Scientist: The target is 6-carboxy-5,6,7,8-tetrahydropterin synthase.

Its sequence is: MYAVEVRDHVMIAHSLNRPVFGPARGLHGATYVVDAAFCADELDEDGLVVDIGLATTALRGILKPLDYANLDERPEFAGKITTTEFLARHIFDGLAAAAKGGDLGPAGRALARLKVTLHESHVARAWYEAAL

The starting minibinder is: GEVTEEEVERLKIIREKLKKYAEKNPEKKKRINVIIIHLKDAKDKTEEEREFLREFLHARNGFPKEVFKKALTKEQIDFVYRLF

Modelled complex:
């Protein structure tokens, strides 16, 4: 399968209010590098998986409300544990909706799979990926 | 290296200036508070963790640069960007 990947980043604050998280139970900052991979079984008539400009814009649009936000104050995350894995799925869901809704153009409607990876550092990352 | 005690004290001064700016600009206060949290956390990060983020923080146009230009001296801005 072919893929196009775009990269962005997001800076948040949050707390992870479960015993397993130890010091991360307190309010702390996290910055993630975000990779969004768009996958297709076939190239379109122009030889593309997806328009990179549209993919970049769609990712930025999903990240913008989270950027410089304290996630503990966001009503959409009330009662949620905003782990790196959870945020990967949240961003995935936004991109899947963008693909279905036409924000990624006609090629976006033909995508076979998405993968969203959040990097916590050079040595740690988490992701969510699924068929569309 | 690790964040030195001198650097922690310089960051404390910078955080206080950002807090004062945030009080004068309530519409930006929540977003500025996230920046302040990250600056406070710096002493708990390794050099590798800070270096990982530095490239992306420096490449950004927008909110952090806007706030820093309004609230901090050039020397303080340069210091933050060198540390992060």
């Amino acid at each position: 399968m072919y893929a196009v990947e775009v990269r962005d980043h997001v800076m948040i604050a949050h707390s992870l209010n479960r015993p397993v998280f130890g010091p991360a139970r307190g309010l702390h900052g996290a910055t993630y590098v975000v990779d969004a991979a768009f996958c297709a079984d076939e190239l379109d008539e122009d030889g593309l998986v997806v328009d990179i400009g549209l993919a970049t814009t769609a990712l930025r649009g999903i990240l913008k409300p989270l950027d410089y936000a304290n996630l503990d104050e966001r009503p959409e995350f009330a009662g949620k544990i905003t782990t790196t894995e959870f945020l990967a799925r949240h961003i995935f869901d936004g991109l899947a909706a963008a693909a279905k809704g036409g924000d990624l153009g006609p090629a976006g409607r033909a995508l076979a799979r998405l993968k969203v990876t959040l990097h916590e550092s050079h040595v740690a990352r988490a992701w969510y990926e699924a068929a569309l | 290296g690790e964040v030195t005690e001198e650097e922690v004290e310089r960051l404390k001064i910078i955080r206080e200036k950002l807090k004062k700016y945030a009080e004068k600009n309530p519409e930006k206060k929540k977003r500025i508070n996230v920046i302040i949290i990250h600056l406070k956390d710096a002493k708990d990060k390794t050099e590798e963790e800070r270096e990982f983020l530095r490239e992306f923080l420096h490449a950004r146009n927008g909110f952090p640069k806007e706030v820093f230009k309004k609230a901090l001296t050039k020397e303080q801005i340069d210091f933050v960007y060198r540390l992060f």

Colleague: All structures and binding effects here are computed predictions that await experimental testing.

Scientist: What does F63Y do in the binder?

Colleague: It ranks about level with the starting design, which remains the reference, our best so far. Either ring at this loop position rests against target Y68, and the added hydroxyl finds no new partner.

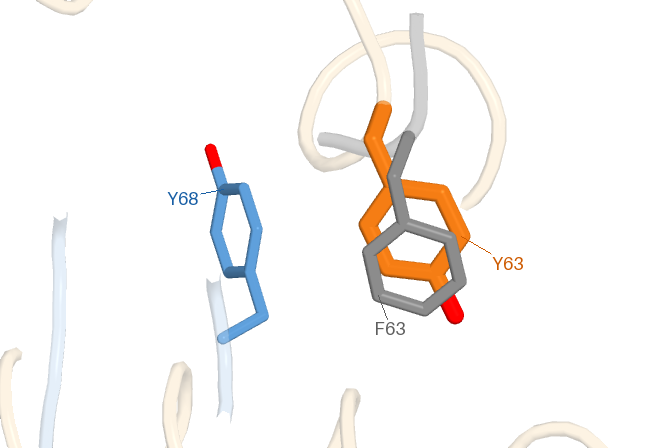
F63Y beside target Y68, with the old side chain gray, the new one orange and target residues blue. Only one of the repeated predictions is pictured each time, with dashes for its possible hydrogen bonds; only those that persist from model to model count as bonds in the text.

Scientist: How about H38W, in the binder's second helix?

Colleague: That is a predicted loss. Histidine fits against target M11, G29 and A30 and hydrogen bonds to the backbone of I12 and A30. Tryptophan keeps only M11 and bonds to target T31 instead. A salt bridge appears between binder R60 and target D8, but apparently cannot make up for the disturbed fit.

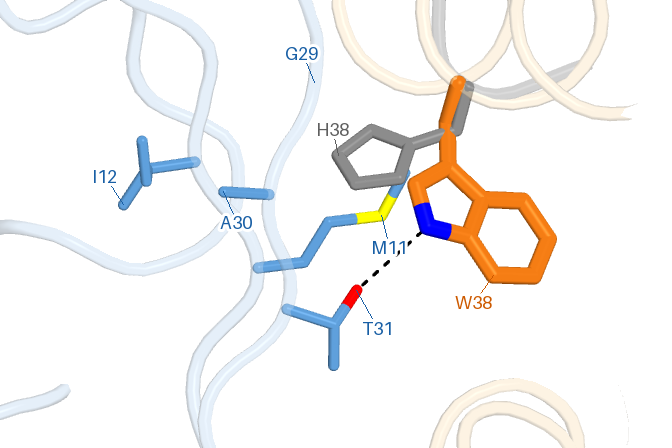
H38W with target M11, I12, G29, A30 and T31.

Scientist: And K30R, in the same helix?

Colleague: The ranking hardly moves. Lysine only grazes target Y68 and E73, whereas arginine forms a salt bridge with E73. A charge pair at the edge of an interface may earn little because water competes for both partners.

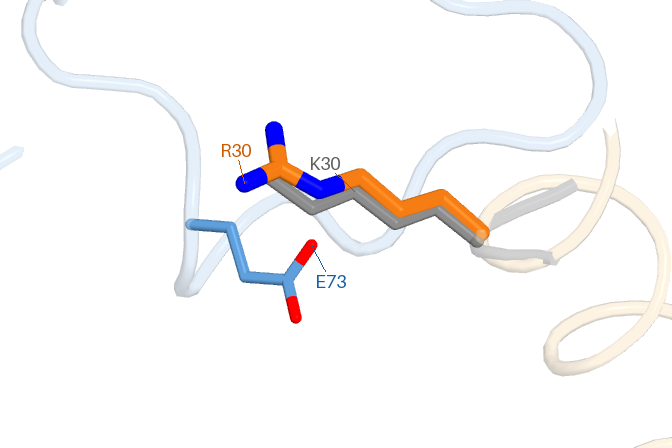
K30R near target E73.

Scientist: What happens when R31E reverses the neighboring charge?

Colleague: There is no appreciable change. Both side chains lie against target Y68, which suggests that this contact depends more on their carbon stems than on their charged tips.

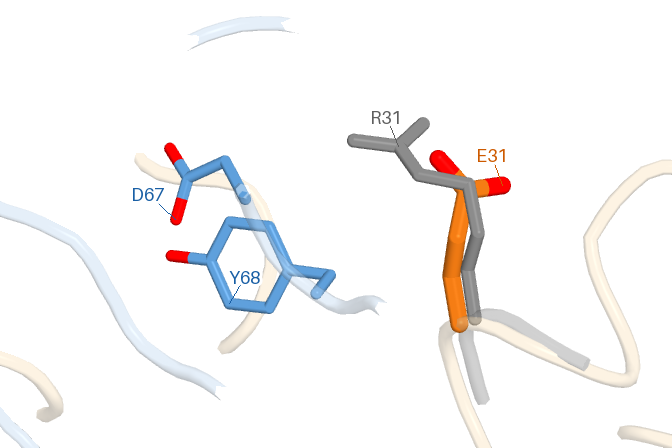
R31E with target D67 and Y68.

Scientist: How does L53R fare, in the binder's third helix?

Colleague: It roughly ties with the reference. Arginine preserves leucine's contact with T31 on a target strand. Elsewhere, binder V34 picks up target N70, while binder H38 loses its bond to target A30 and binder F52 loses contact with target E120.

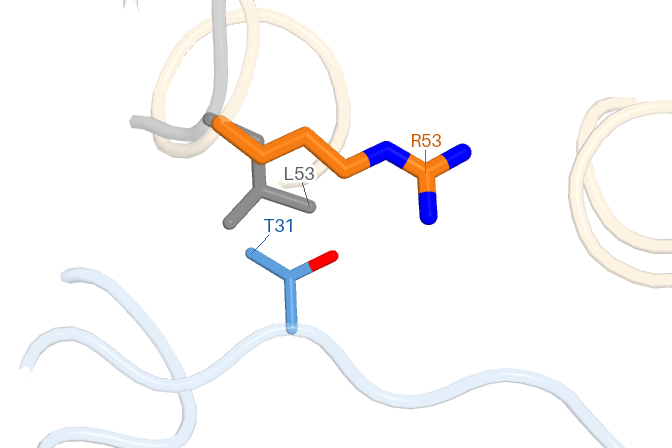
L53R beside target T31.

Scientist: And L53I at that position?

Colleague: It ranks higher and becomes the reference. Isoleucine only brushes target M11 and T31, where leucine sat against T31, so the direct contacts do not explain the gain. Branching closer to the backbone might help the helix settle against the target, but that is conjecture.

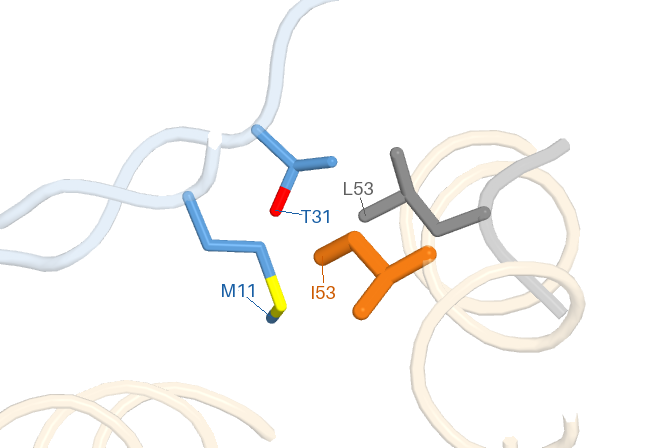
L53I with target M11 and T31.

Scientist: What comes of V34W, in the second helix?

Colleague: A large predicted loss. Valine nestles among target I12 and A13 on a strand and Y68 and A69 on a loop. With tryptophan, no reliable bound arrangement emerges, so its contacts cannot be described. The double ring is probably too bulky for that space.

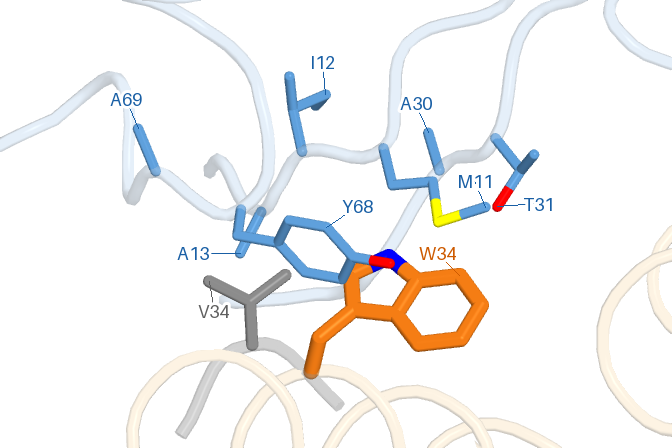
V34W with target residues including I12, A13, Y68 and A69.

Scientist: Where does K30N land?

Colleague: It gives a predicted gain, so the reference now carries K30N and L53I. Asparagine, like lysine, merely skims target Y68 and E73. The differences lie elsewhere: binder V34 reaches target N70, binder H38 bonds to the target's I12 backbone instead of T31, binder F56 trades target V33 for V10, and binder D41 loses contact with target H28. The benefit may come indirectly, from how the binder sits.

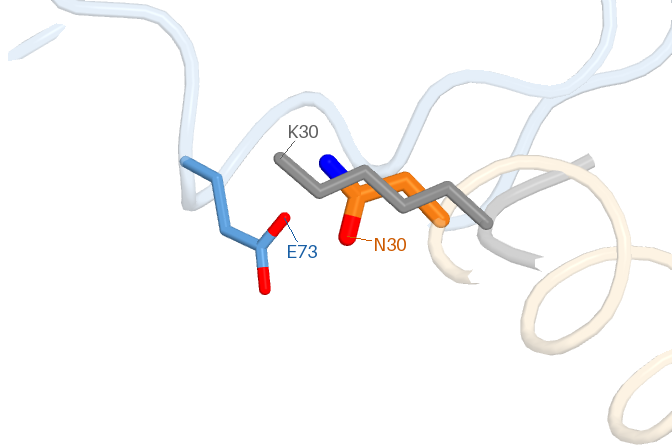
K30N near target E73.

Scientist: What does the step to F52W bring, in the third helix?

Colleague: Much the same ranking, so phenylalanine stays. It spans target T31, V33 and the stretch from H119 to H122. Tryptophan covers most of that patch and adds backbone hydrogen bonds to T31 and E120. Other contacts shift, including loss of the bond from binder H38 to target I12, so the gains and losses may cancel.

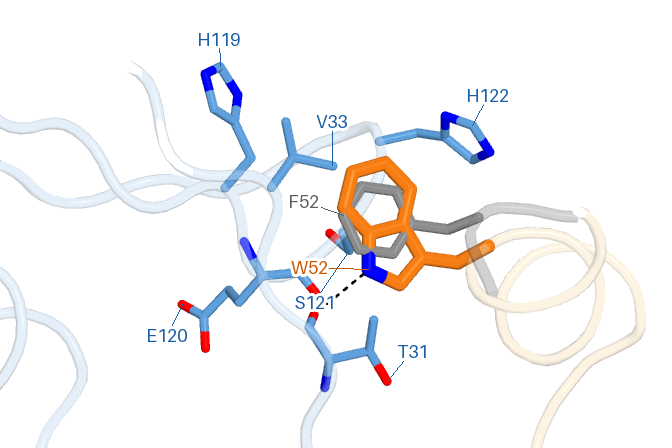
F52W with target T31, V33 and H119 through H122.

Scientist: And the binder mutation R60Y, farther along that helix?

Colleague: It ranks lower. The arginine touches target H9, bonds to its backbone and forms a salt bridge with target D67, although it also lies near the like charge of the target's own R60. Tyrosine makes no lasting target contact. Those polar interactions seem to be worth more than relief from the repulsion.

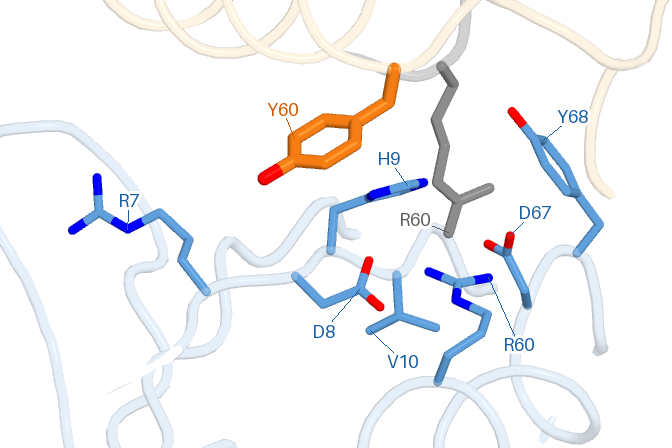
Binder R60Y with target residues including H9, R60 and D67.

Scientist: How does H38W do on the current reference?

Colleague: It ranks far lower. Tryptophan lies against target M11, G29, A30 and T31, but lacks histidine's bond to the I12 backbone. Binder R60 also loses its backbone bond to target H9. Touching more residues need not mean fitting them better.

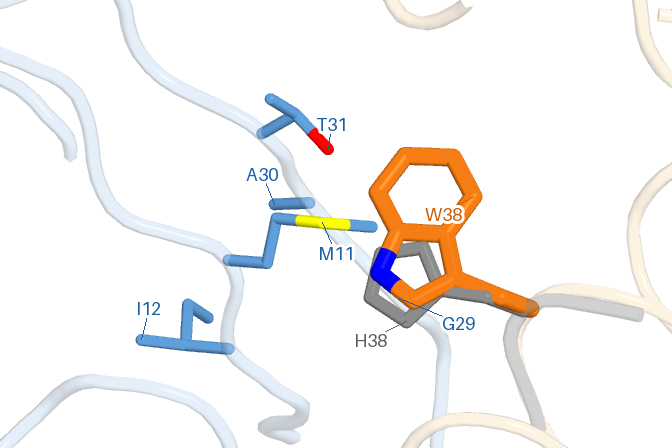
H38W among target M11, I12, G29, A30 and T31.

Scientist: What about a smaller side chain there, H38S?

Colleague: The predicted loss is large. Serine scarcely reaches target M11 and G29 and makes no bond to I12. Among other shifts, binder F63 loses target M11 and binder R60 loses its backbone bond to target H9. Serine can form hydrogen bonds, but is probably too short to fill this site.

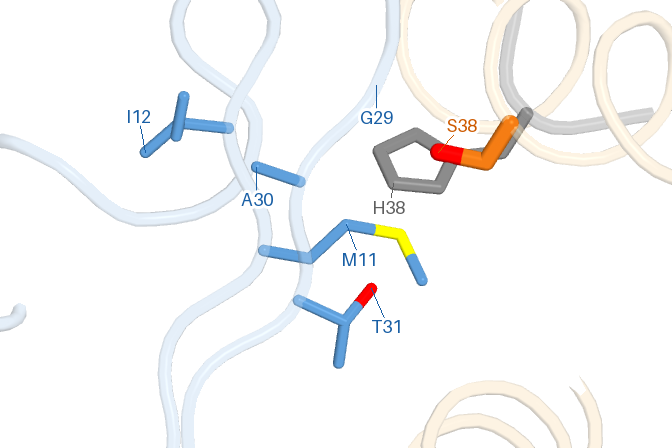
H38S with target M11, I12, G29, A30 and T31.

Scientist: How does F52H compare?

Colleague: It ranks much lower than the reference. Histidine hydrogen bonds to target T31 and the E120 backbone and still touches E120 and S121, but gives up V33, H119 and H122. Since tryptophan is tolerated, this patch seems to need broad, largely nonpolar coverage that a smaller polar ring cannot supply.

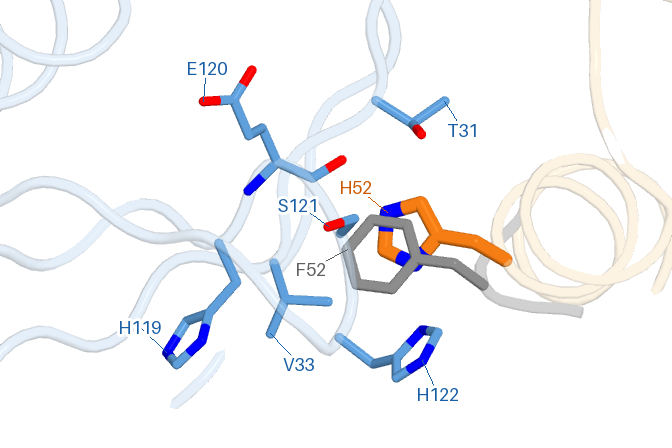
F52H with target T31, V33 and H119 through H122.

Scientist: What is the result for V34Y?

Colleague: This mutation brings a steep predicted loss. Valine is surrounded by target I12, A13, Y68, A69 and N70, and the tyrosine variant cannot be placed on the target with confidence. Together with the tryptophan result, that points to a recess too tight for a large ring.

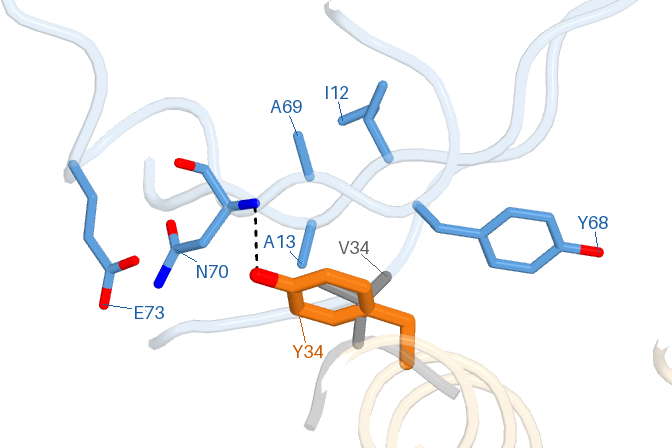
V34Y with target residues including I12, A13, Y68, A69 and N70.

Scientist: And F56V, in the third helix?

Colleague: That is a predicted gain, and it joins K30N and L53I in the reference. Phenylalanine contacts target H9, V10, M11 and T31, while valine keeps just H9 and T31. Its neighbors do more, however: binder I53 meets target T31, binder L57 meets target M11, and binder E55 hydrogen bonds to target H122. Binder R60 does lose its backbone bond to target H9. The smaller side chain may let the helix lie more snugly along the target's strands.

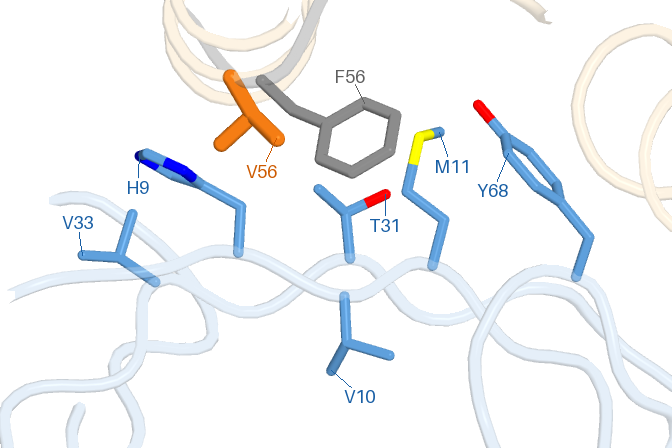
F56V with target residues including H9, V10, M11 and T31.

Scientist: What does I53N do?

Colleague: It ranks lower. Asparagine replaces isoleucine's packing against target T31 with a hydrogen bond. Binder R60 gains bonds to target H9, but binder V34 loses target N70, and target M11 swaps binder F63 for V56. The new bonds may not repay the cost of pulling an amide out of water, and asparagine is generally less suited to helices.

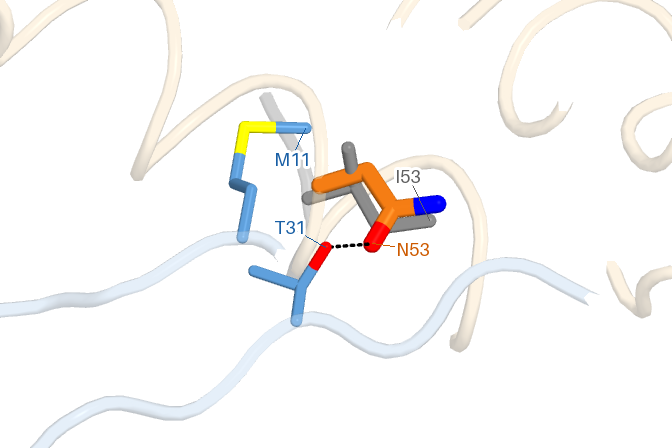
I53N with target M11 and T31.

Scientist: How about D41E, in the second helix?

Colleague: The step is essentially neutral, and aspartate stays. Both acids touch target H28 and hydrogen bond to the G29 backbone, so the extra length seems to be accommodated without adding anything.

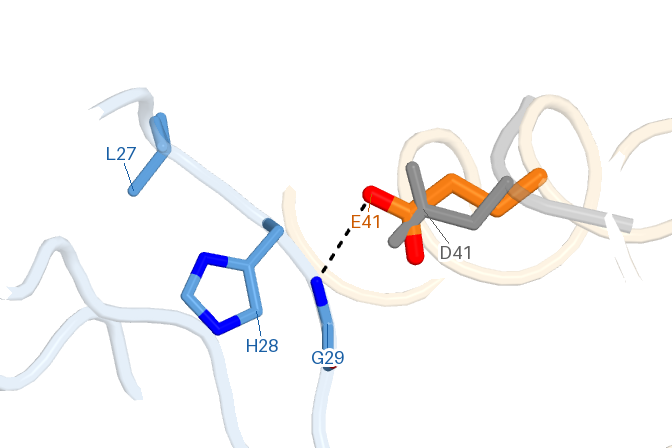
D41E with target L27, H28 and G29.

Scientist: With F56V in place, where does H38W rank?

Colleague: Far lower than the reference. Here tryptophan keeps target M11, G29 and even the backbone bond to I12, though it loses A30. A missing I12 bond therefore cannot be the whole explanation for tryptophan's losses. Its bulk or shape is the likelier common cause.

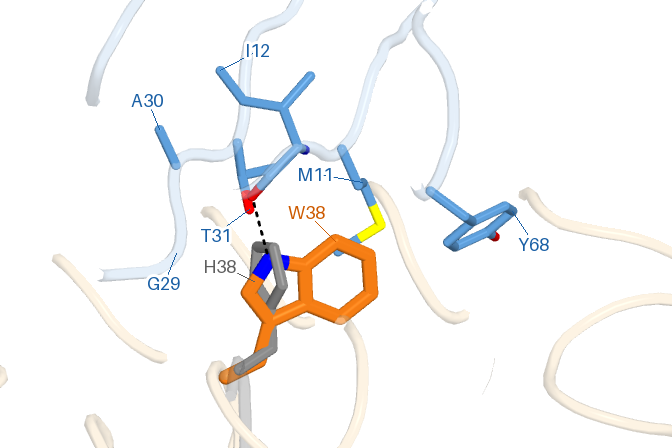
H38W with target M11, I12, G29, A30, T31 and Y68.

Scientist: And H38Y?

Colleague: It comes out about even, so histidine is retained. Tyrosine sits against target M11 and G29 and bonds to T31 and the backbone of I12 and A30. Nearby contacts come and go, with binder V34 losing target I12, for example. A single ring bearing a polar group appears to suit this site, although the extra bonds bring no predicted gain.

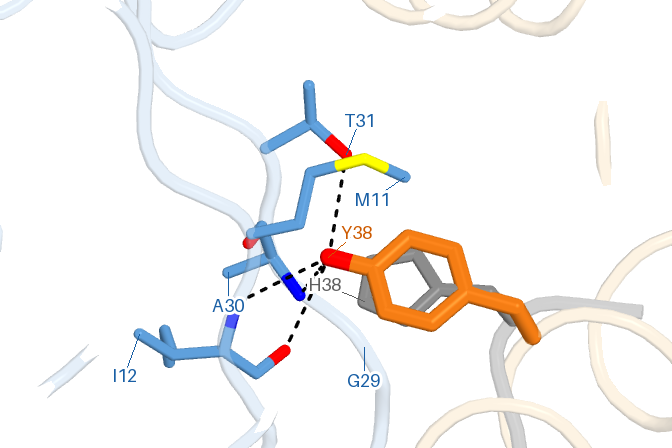
H38Y with target M11, I12, G29, A30 and T31.

Scientist: Which design ranks highest overall?

Colleague: The one carrying K30N, L53I and F56V. It ranks far higher than the start, and its interface is predicted with confidence.

Its sequence is: GEVTEEEVERLKIIREKLKKYAEKNPEKKNRINVIIIHLKDAKDKTEEEREFIREVLHARNGFPKEVFKKALTKEQIDFVYRLF

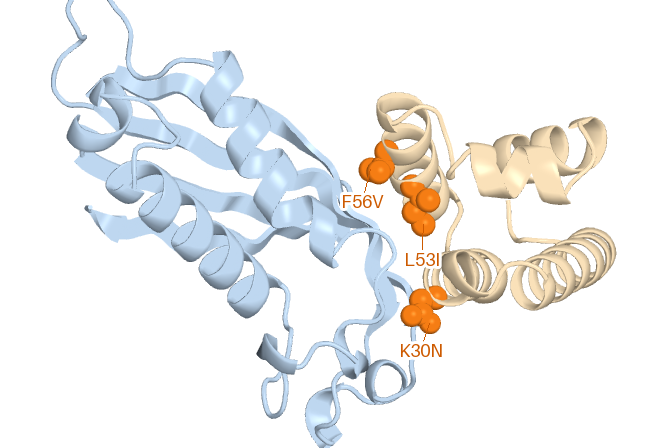
The whole final complex, with the target pale blue, the binder pale orange and the side chains from K30N, L53I and F56V as orange spheres.

Scientist: So what does this target want from a binder?

Colleague: The predictions favor an interface carried by binder positions 34, 38 and 52. At 34, they favor compact, nonpolar valine between target I12, A13 and the Y68 loop. At 38, histidine or tyrosine can lie against target M11 and G29 while bonding to the I12 backbone. At 52, phenylalanine or tryptophan covers target V33 and H119 through H122.

Around these, they favor binder N30, I53 and V56, whose benefits may be indirect, and arginine at 60 paired with target D67. Either acid serves at binder 41, and the swaps tried at 31 and 63 matter little. They disfavor large rings at 34, tryptophan or serine at 38, histidine at 52, asparagine at 53 and tyrosine at 60. Across these variants, predicted binding seems to depend more on side chains that fit their space than on added hydrogen bonds.